# Side-chain swaps in a minibinder against an ArsR family regulator

The surface covered by this binder is largely helical, formed from stretches near both ends of the target sequence, with hydrophobic side chains lying among charged ones. It belongs to an ArsR family transcription regulator from Bacillales, and the sequence may represent one domain of that protein.

Target sequence: MQDIFKAMADPTRREIISILIQQDLTVKEINKRINIPDSTLSHHLEILYRSGLVSKRRSGTFILYSASLSVLEEFIAFISLKFTKT

Starting minibinder, 90 residues: NPDDEDEKKAFIEAVKDIAKLLPEEQKGKFEELIEKIENADDDELFELLFEILEIAEEEDNGDELIQKIFRSLPKKLKEKFKRWIRKIRQ

Predicted starting complex, target first:
């Protein structure tokens, strides 16, 4: 869980997750919605990838990013237990 | 709303109490967050919650600290967190 909290602390990274839940996208497609410097977006995607919240695969000459639904559900289950125990 | 301000004040006090339990190098991070919390609107407070949780999780007793944080959350923030979870699960 440690890396997931760090990855989700930034509002831009949370927005990227919300977008990727709906559709797998390339870096260019993500940035059409977020509109930030390319190097900044690449940094956010690396943090999300290392946390396990997103995965990536090659699609032709581009990299396609996906939200990791199993990781998200595990995180939600963890947090939900904290609410029920209190 | 007076009830909201009372709950936010109680949350800030709980975060200050948690800060006293942290190593010296982590106390500075919490103090900066406390100042931001005092001035934050509801959306900013939700963002700061994740930063607080990150710091708490790094500690050996992180599970206990996280439980304390969730117990002290204002009701509106608890509801916002639950709604965000439901949005992700759709």
């Amino acid at each position: 869980m440690q890396d997931i909290f760090k990855a989700m602390a930034d509002p831009t990274r949370r927005e990227i997750i919300s977008i990727l839940i709906q559709q797998d996208l390339t870096v260019k497609e993500i940035n059409k919605r977020i509109n930030i410097p390319d190097s900044t977006l690449s940094h956010h995607l690396e943090i999300l990838y290392r946390s396990g919240l997103v995965s990536k695969r090659r699609s032709g000459t581009f990299i396609l990013y996906s939200a990791s639904l199993s990781v998200l559900e595990e995180f939600i289950a963890f947090i939900s237990l904290k609410f029920t125990k209190t | 709303n007076p009830d909201d301000e009372d709950e936010k004040k109680a949350f800030i006090e709980a975060v200050k109490d948690i800060a006293k339990l942290l190593p010296e190098e982590q106390k500075g991070k919490f103090e900066e967050l406390i100042e931001k919390i005092e001035n934050a609107d509801d959306d900013e407070l939700f963002e700061l919650l994740f930063e607080i949780l990150e710091i708490a999780e790094e500690e050996d007793n992180g599970d206990e600290l996280i439980q304390k944080i969730f117990r002290s959350l204002p009701k509106k923030l608890k509801e916002k967190f639950k709604r965000w979870i439901r949005k992700i699960r759709q």

All structures and binding effects described here were computed by structure prediction, not measured in a laboratory. Each design was built from the running best and compared with it. The first running best was the starting design, which could not be placed reliably on the target.

## Design 1: F50M+E54M

Putting two methionines into binder helix 3, F50M+E54M, left the ranking about the same. An aromatic ring and a negative charge gave way to flexible hydrophobic chains, but the binder's position remained uncertain. Neither swap was kept.

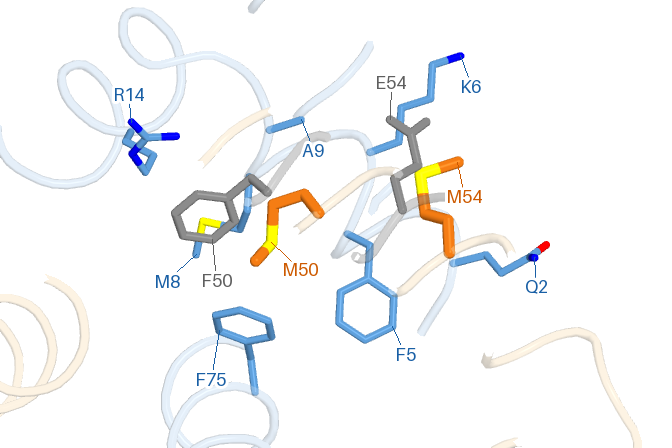
F50M+E54M, with old side chains in gray, new ones in orange and target residues, including F5, K6, M8, A9 and R14, in blue. In every panel, a dashed line is a polar contact in that particular model; the discussion ignores those that don't recur across predictions.

## Design 2: F81E

With F81E in helix 5, predicted affinity fell. Replacing phenylalanine with a charged group may have removed useful hydrophobic surface, although neither version gave dependable contacts to confirm this.

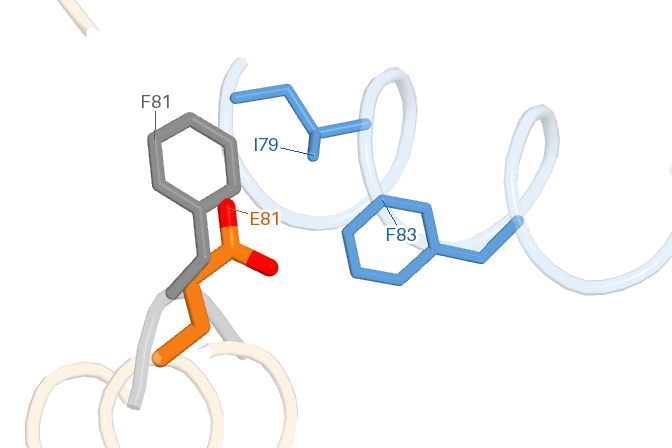
F81E beside target I79 and F83, with the old binder superimposed on the new pose.

## Design 3: F81A+R89M

The pair F81A+R89M ranked lower. It removed the helix 5 ring and a positive charge from the following loop, and the binding arrangement stayed unresolved. A need for hydrophobic bulk would fit both swaps at position 81, but R89M may have contributed here.

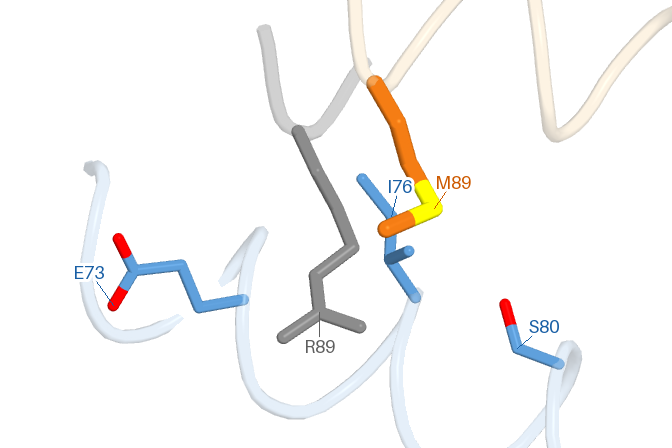
R89M with target E73, I76 and S80.

## Design 4: E47L+E57H

E47L+E57H was expected to give a weaker binder. Helix 3 lost two acidic side chains in exchange for leucine and histidine. Without a trustworthy placement, the decline could not be traced to any contact.

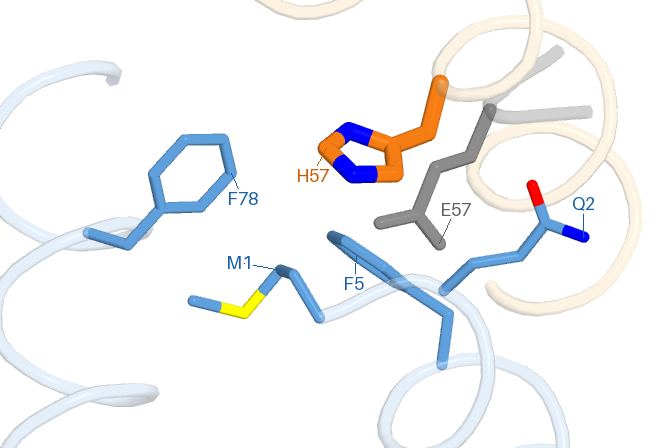
E57H with target M1, Q2, F5 and F78.

## Design 5: E57A

Predicted affinity held steady under E57A. Trimming this helix 3 glutamate to a methyl group left the docking unsettled, and suggested that its charge contributed little at this stage. The starting design remained the running best.

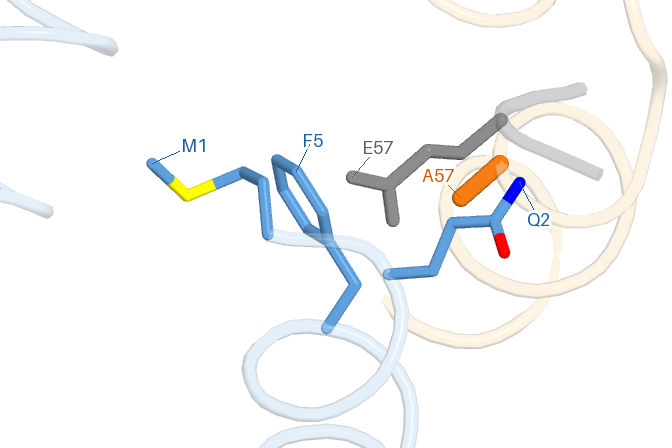
E57A near target M1, Q2 and F5.

## Design 6: F50M+E57H

F50M+E57H ranked about level with the running best. This time, however, the binder took a well-defined position: in helix 3, M50 lay against target F5, M8 and A9, while H57 met target M1, Q2 and F5. The clearer pose brought no clear predicted advantage, and the swaps were dropped.

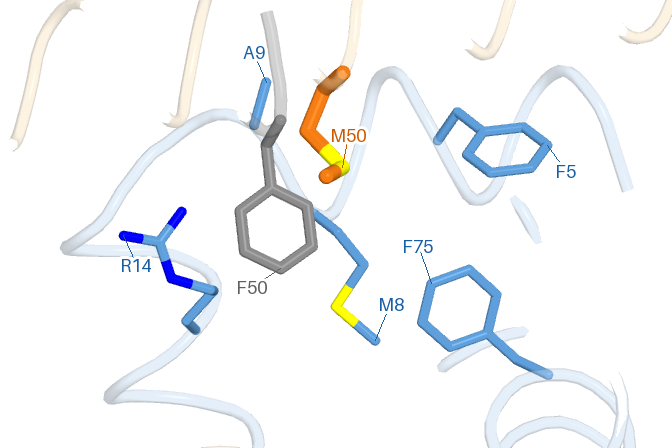
F50M among target F5, M8, A9, R14 and F75.

## Design 7: E54A

The helix 3 swap E54A raised predicted affinity. The binder now had a reliable placement, with A54 resting against target F5 and K6. Alanine favors helices, and its small size may have allowed a close approach without burying a charge. Methionine here, tried alongside F50M, had brought no gain, consistent with size mattering as well as charge. E54A was carried forward.

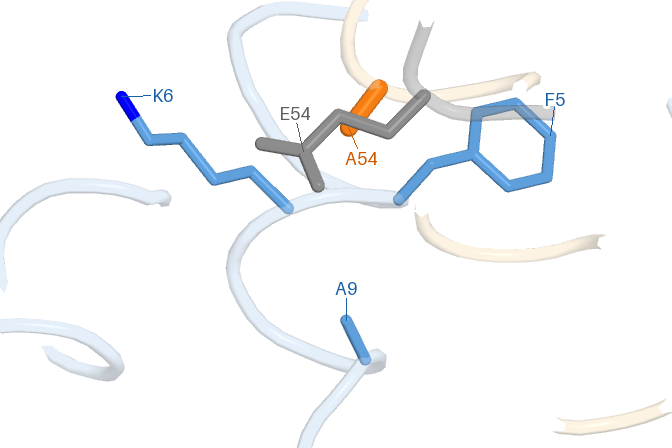
E54A facing target F5, K6 and A9.

## Design 8: I85S

I85S, in helix 5, ranked lower than the new running best. Isoleucine had touched target I76 and I79, whereas the serine variant could no longer be positioned with confidence. A short, polar side chain was probably poor cover for those hydrophobic residues.

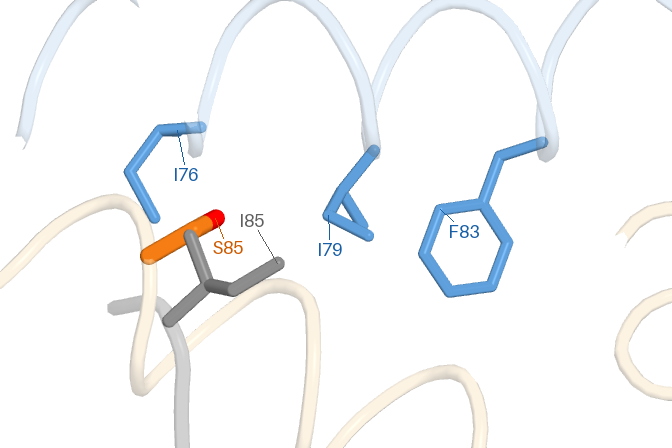
I85S with target I76, I79 and F83.

## Design 9: R89Q

The loop swap R89Q made no appreciable difference to predicted affinity. Arginine had formed a salt bridge with target E73 and leaned on target I76; glutamine retained only the I76 contact. The bridge apparently added little, as is common where water competes for charged groups. R89 stayed.

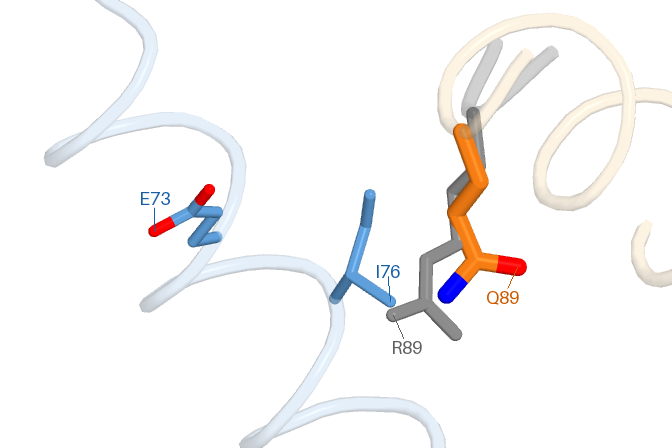
R89Q beside target E73 and I76.

## Design 10: F50M+R89H

Predicted affinity fell with F50M+R89H. In the running best, F50 touched target F5, M8, A9 and R14, and R89 reached target E73 and I76. After the swaps, the pose became uncertain. The tolerance of R89Q made the lost ring the likelier cause, though histidine need not behave like glutamine.

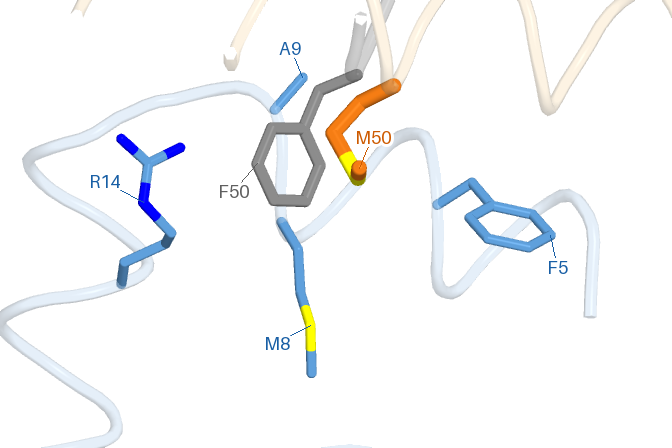
F50M with target F5, M8, A9 and R14.

## Design 11: F50I

On its own, F50I ranked far lower. No dependable arrangement replaced the contacts of F50 with target F5, M8, A9 and R14. Since isoleucine is also hydrophobic, shape probably mattered: a short, branched chain lacks the reach and flat face of a phenyl ring.

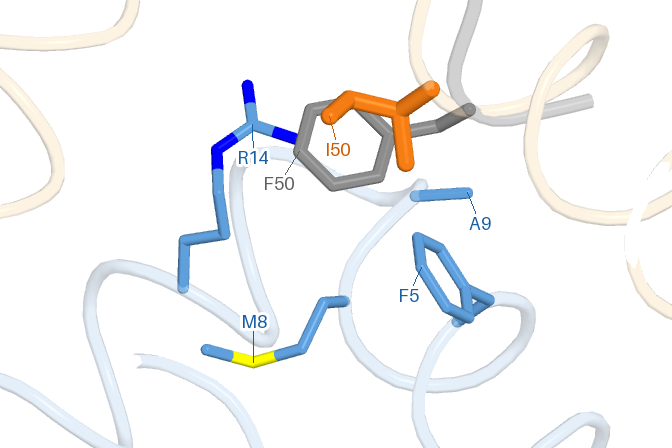
F50I amid target F5, M8, A9 and R14.

## Design 12: F50K+L53I

A much weaker binder was expected from F50K+L53I. Both original helix 3 residues had contacted target F5, and the variant lost its defined placement. Lysine presumably suited the largely nonpolar surroundings of position 50 poorly, but the altered branching at position 53 could also have hurt.

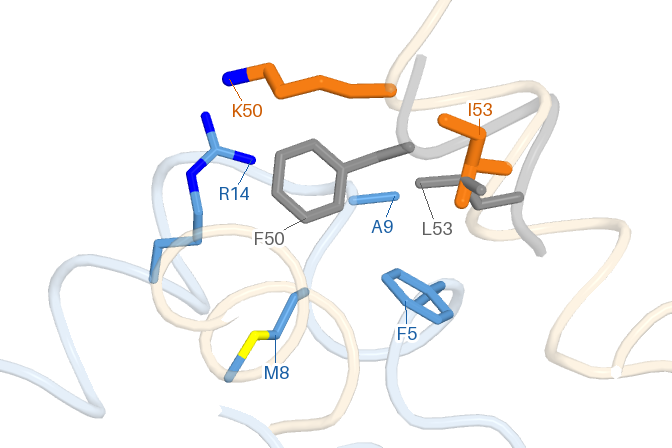
F50K+L53I superimposed on the earlier design's pose, with target F5, M8, A9 and R14.

## Design 13: W84F

With W84F in helix 5, predicted affinity rose sharply. Tryptophan had touched target M8, R14 and F75; phenylalanine kept M8 and R14. Elsewhere, binder E57 gained contact with target M1 and a hydrogen bond to the backbone of target Q2. Binder E58 also reached Q2, while A54 parted from target F5.

The smaller ring may have let the binder settle differently, bringing helix 3 toward the start of the target chain. W84F joined E54A in the running best.

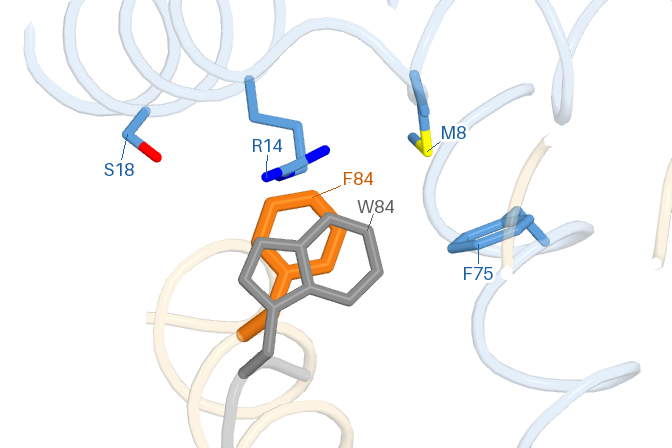
W84F with target M8, R14, S18 and F75.

## Design 14: I88K

I88K sent predicted affinity steeply down. This helix 5 isoleucine had nestled against target I21, F75 and I76, and with lysine the binder's location became doubtful. The likely cost was that of bringing a charge into a hydrophobic patch.

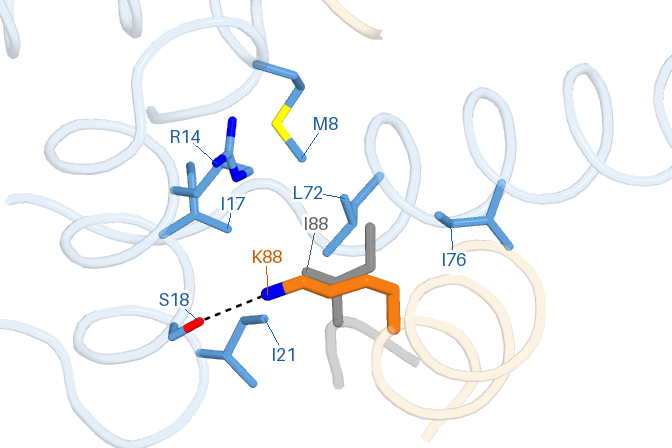
I88K among target residues including I17, I21, L72 and I76.

## Design 15: D63Y

The helix 4 swap D63Y ranked far lower. Aspartate had formed a salt bridge with target K82, whereas tyrosine lay against target F78 and K82. Binder Q67 also gained contact with that lysine, but E57 lost its hydrogen bond to the target Q2 backbone. The added packing apparently could not repay the lost polar interactions.

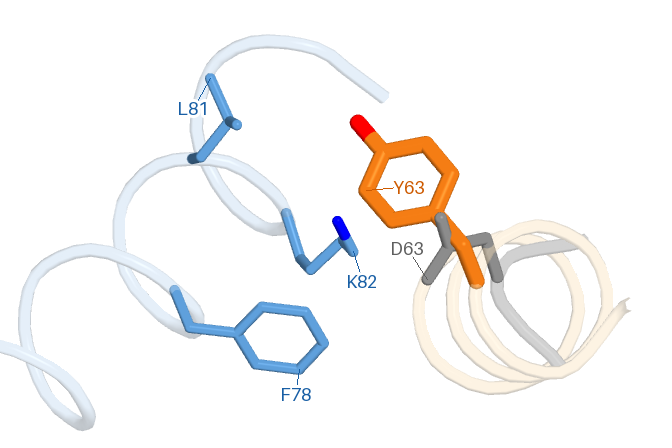
D63Y beside target F78, L81 and K82.

## Design 16: F46W+E58I

F46W+E58I, both in helix 3, produced a large fall in predicted affinity. F46 had rested on target R14, which tryptophan only grazed. E58 had contacted target Q2, while isoleucine merely brushed target D3.

Binder E47 left target A9 and D10 for a salt bridge with R14. Target F5 regained binder A54 but lost F50, and binder E57 came close to the similarly charged target D3. Looser packing and repulsion may have outweighed the gains, although neither swap could be singled out.

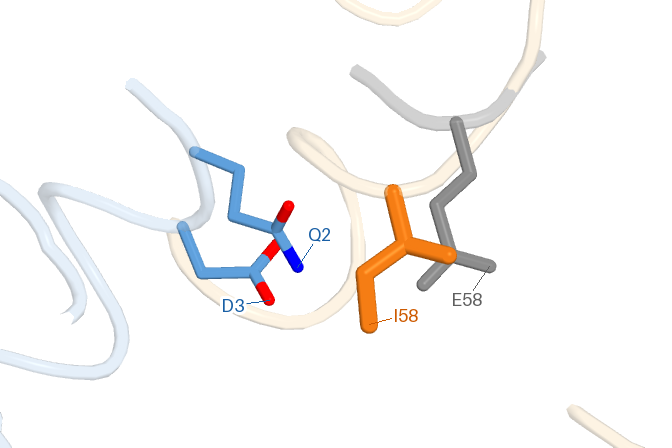
E58I near target Q2 and D3.

## Design 17: F70I+R71Q

Changing two neighbors in helix 4, F70I+R71Q, gave a design expected to be a stronger binder. I70 touched the same target residues as phenylalanine had: I79, K82 and F83. R71 had lain against target T86, whereas Q71 hydrogen-bonded to the backbone of target K85. Binder I66 also reached target F5. A snugger fit, the new hydrogen bond or both could explain the gain, and both swaps were kept.

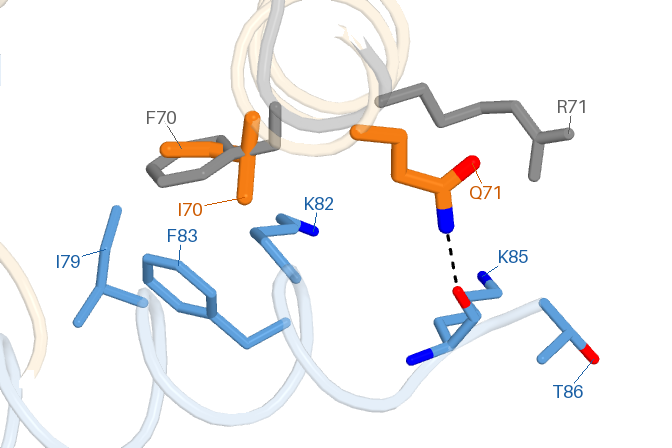
F70I+R71Q with target I79, K82, F83, K85 and T86.

## Design 18: Q67R+I85M

Q67R+I85M ranked higher. In helix 4, Q67 had touched target K85 and hydrogen-bonded to its backbone. Arginine instead bonded to the backbone of target L81 and T84 and lay along target K82, while binder Q71 gained a bond to the T84 backbone.

In helix 5, M85 preserved the contacts with target I76 and I79 but exchanged F75 for F83, and binder I88 shifted from target I21 to I17. Arginine may have suited the free carbonyls at the end of the target helix, and methionine, unlike serine, maintained hydrophobic cover. The two were carried forward together, their separate contributions unknown.

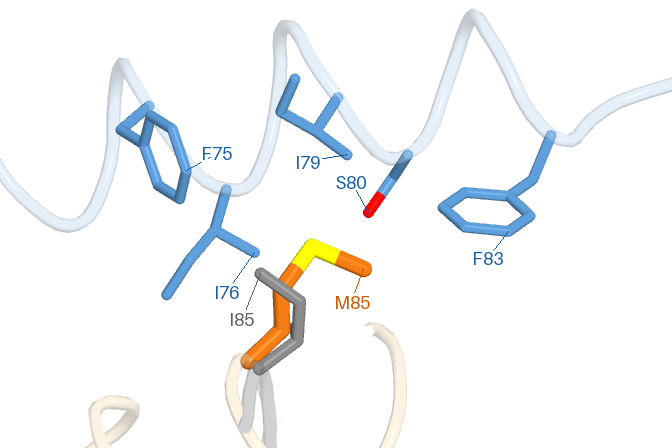
I85M with target F75, I76, I79, S80 and F83.

## Design 19: E47Y+D63E

Under E47Y+D63E, predicted affinity fell substantially. In helix 3, E47 had touched target A9 and sat near the negative charge of target D10; tyrosine contacted both without that repulsion. In helix 4, E63 retained the salt bridge to target K82 and added packing against it and target F78.

Elsewhere, binder I66 lost target K82, and I88 traded target I17 and F75 for I21 and L72. These shifts hinted at a disturbed fit, but the contacts did not explain so large a fall. Neither swap was kept.

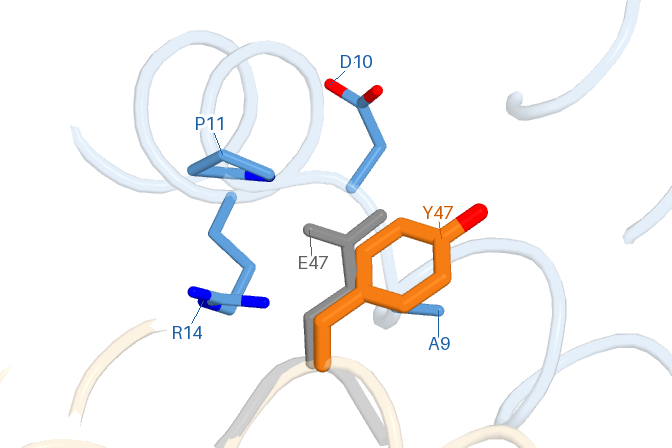
E47Y beside target A9, D10, P11 and R14.

## The final design: E54A+Q67R+F70I+R71Q+W84F+I85M

Design 18 was the best overall. It ranked far higher than the start and had a confidently predicted interface.

Final sequence: NPDDEDEKKAFIEAVKDIAKLLPEEQKGKFEELIEKIENADDDELFELLFEILAIAEEEDNGDELIRKIIQSLPKKLKEKFKRFMRKIRQ

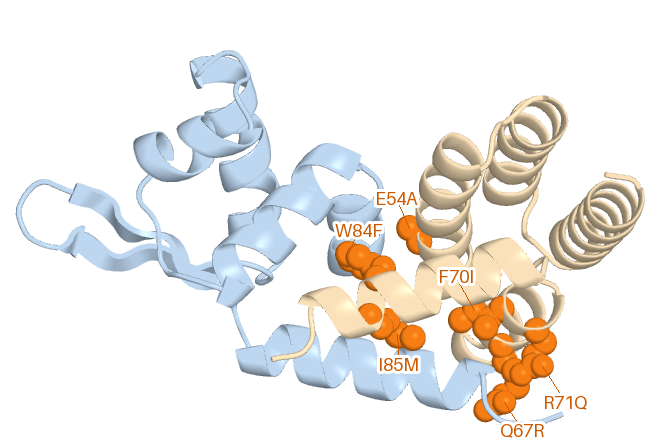
The final complex, with the target in pale blue, the binder in pale orange and side chains that differ from the start as orange spheres.

## What this target wants from a binder

The predictions favored a hydrophobic face spread across binder helices 3, 4 and 5. Helix 3 did best with phenylalanine at 50, against target F5, M8, A9 and R14, and a small alanine at 54. Helix 5 favored phenylalanine over tryptophan at 84, beside target M8 and R14. Nonpolar side chains at binder positions 70, 81, 85 and 88 covered the target patch of F75, I76, I79 and F83.

Around that face, the favored design used polar groups: aspartate at 63 paired with target K82, glutamates at 57 and 58 engaged target Q2, and arginine at 67 and glutamine at 71 hydrogen-bonded to the backbone near the target's C-terminus. The salt bridge from binder position 89 appeared dispensable.

The predictions argued against charged or small polar residues in the hydrophobic patch (F81E, I85S, I88K), isoleucine at 50 and tyrosine at 63. Bulkier rings at 46 and 47 also fared poorly, though only tested alongside other swaps. Fit appeared to matter more than size, since added contacts did not reliably raise predicted affinity.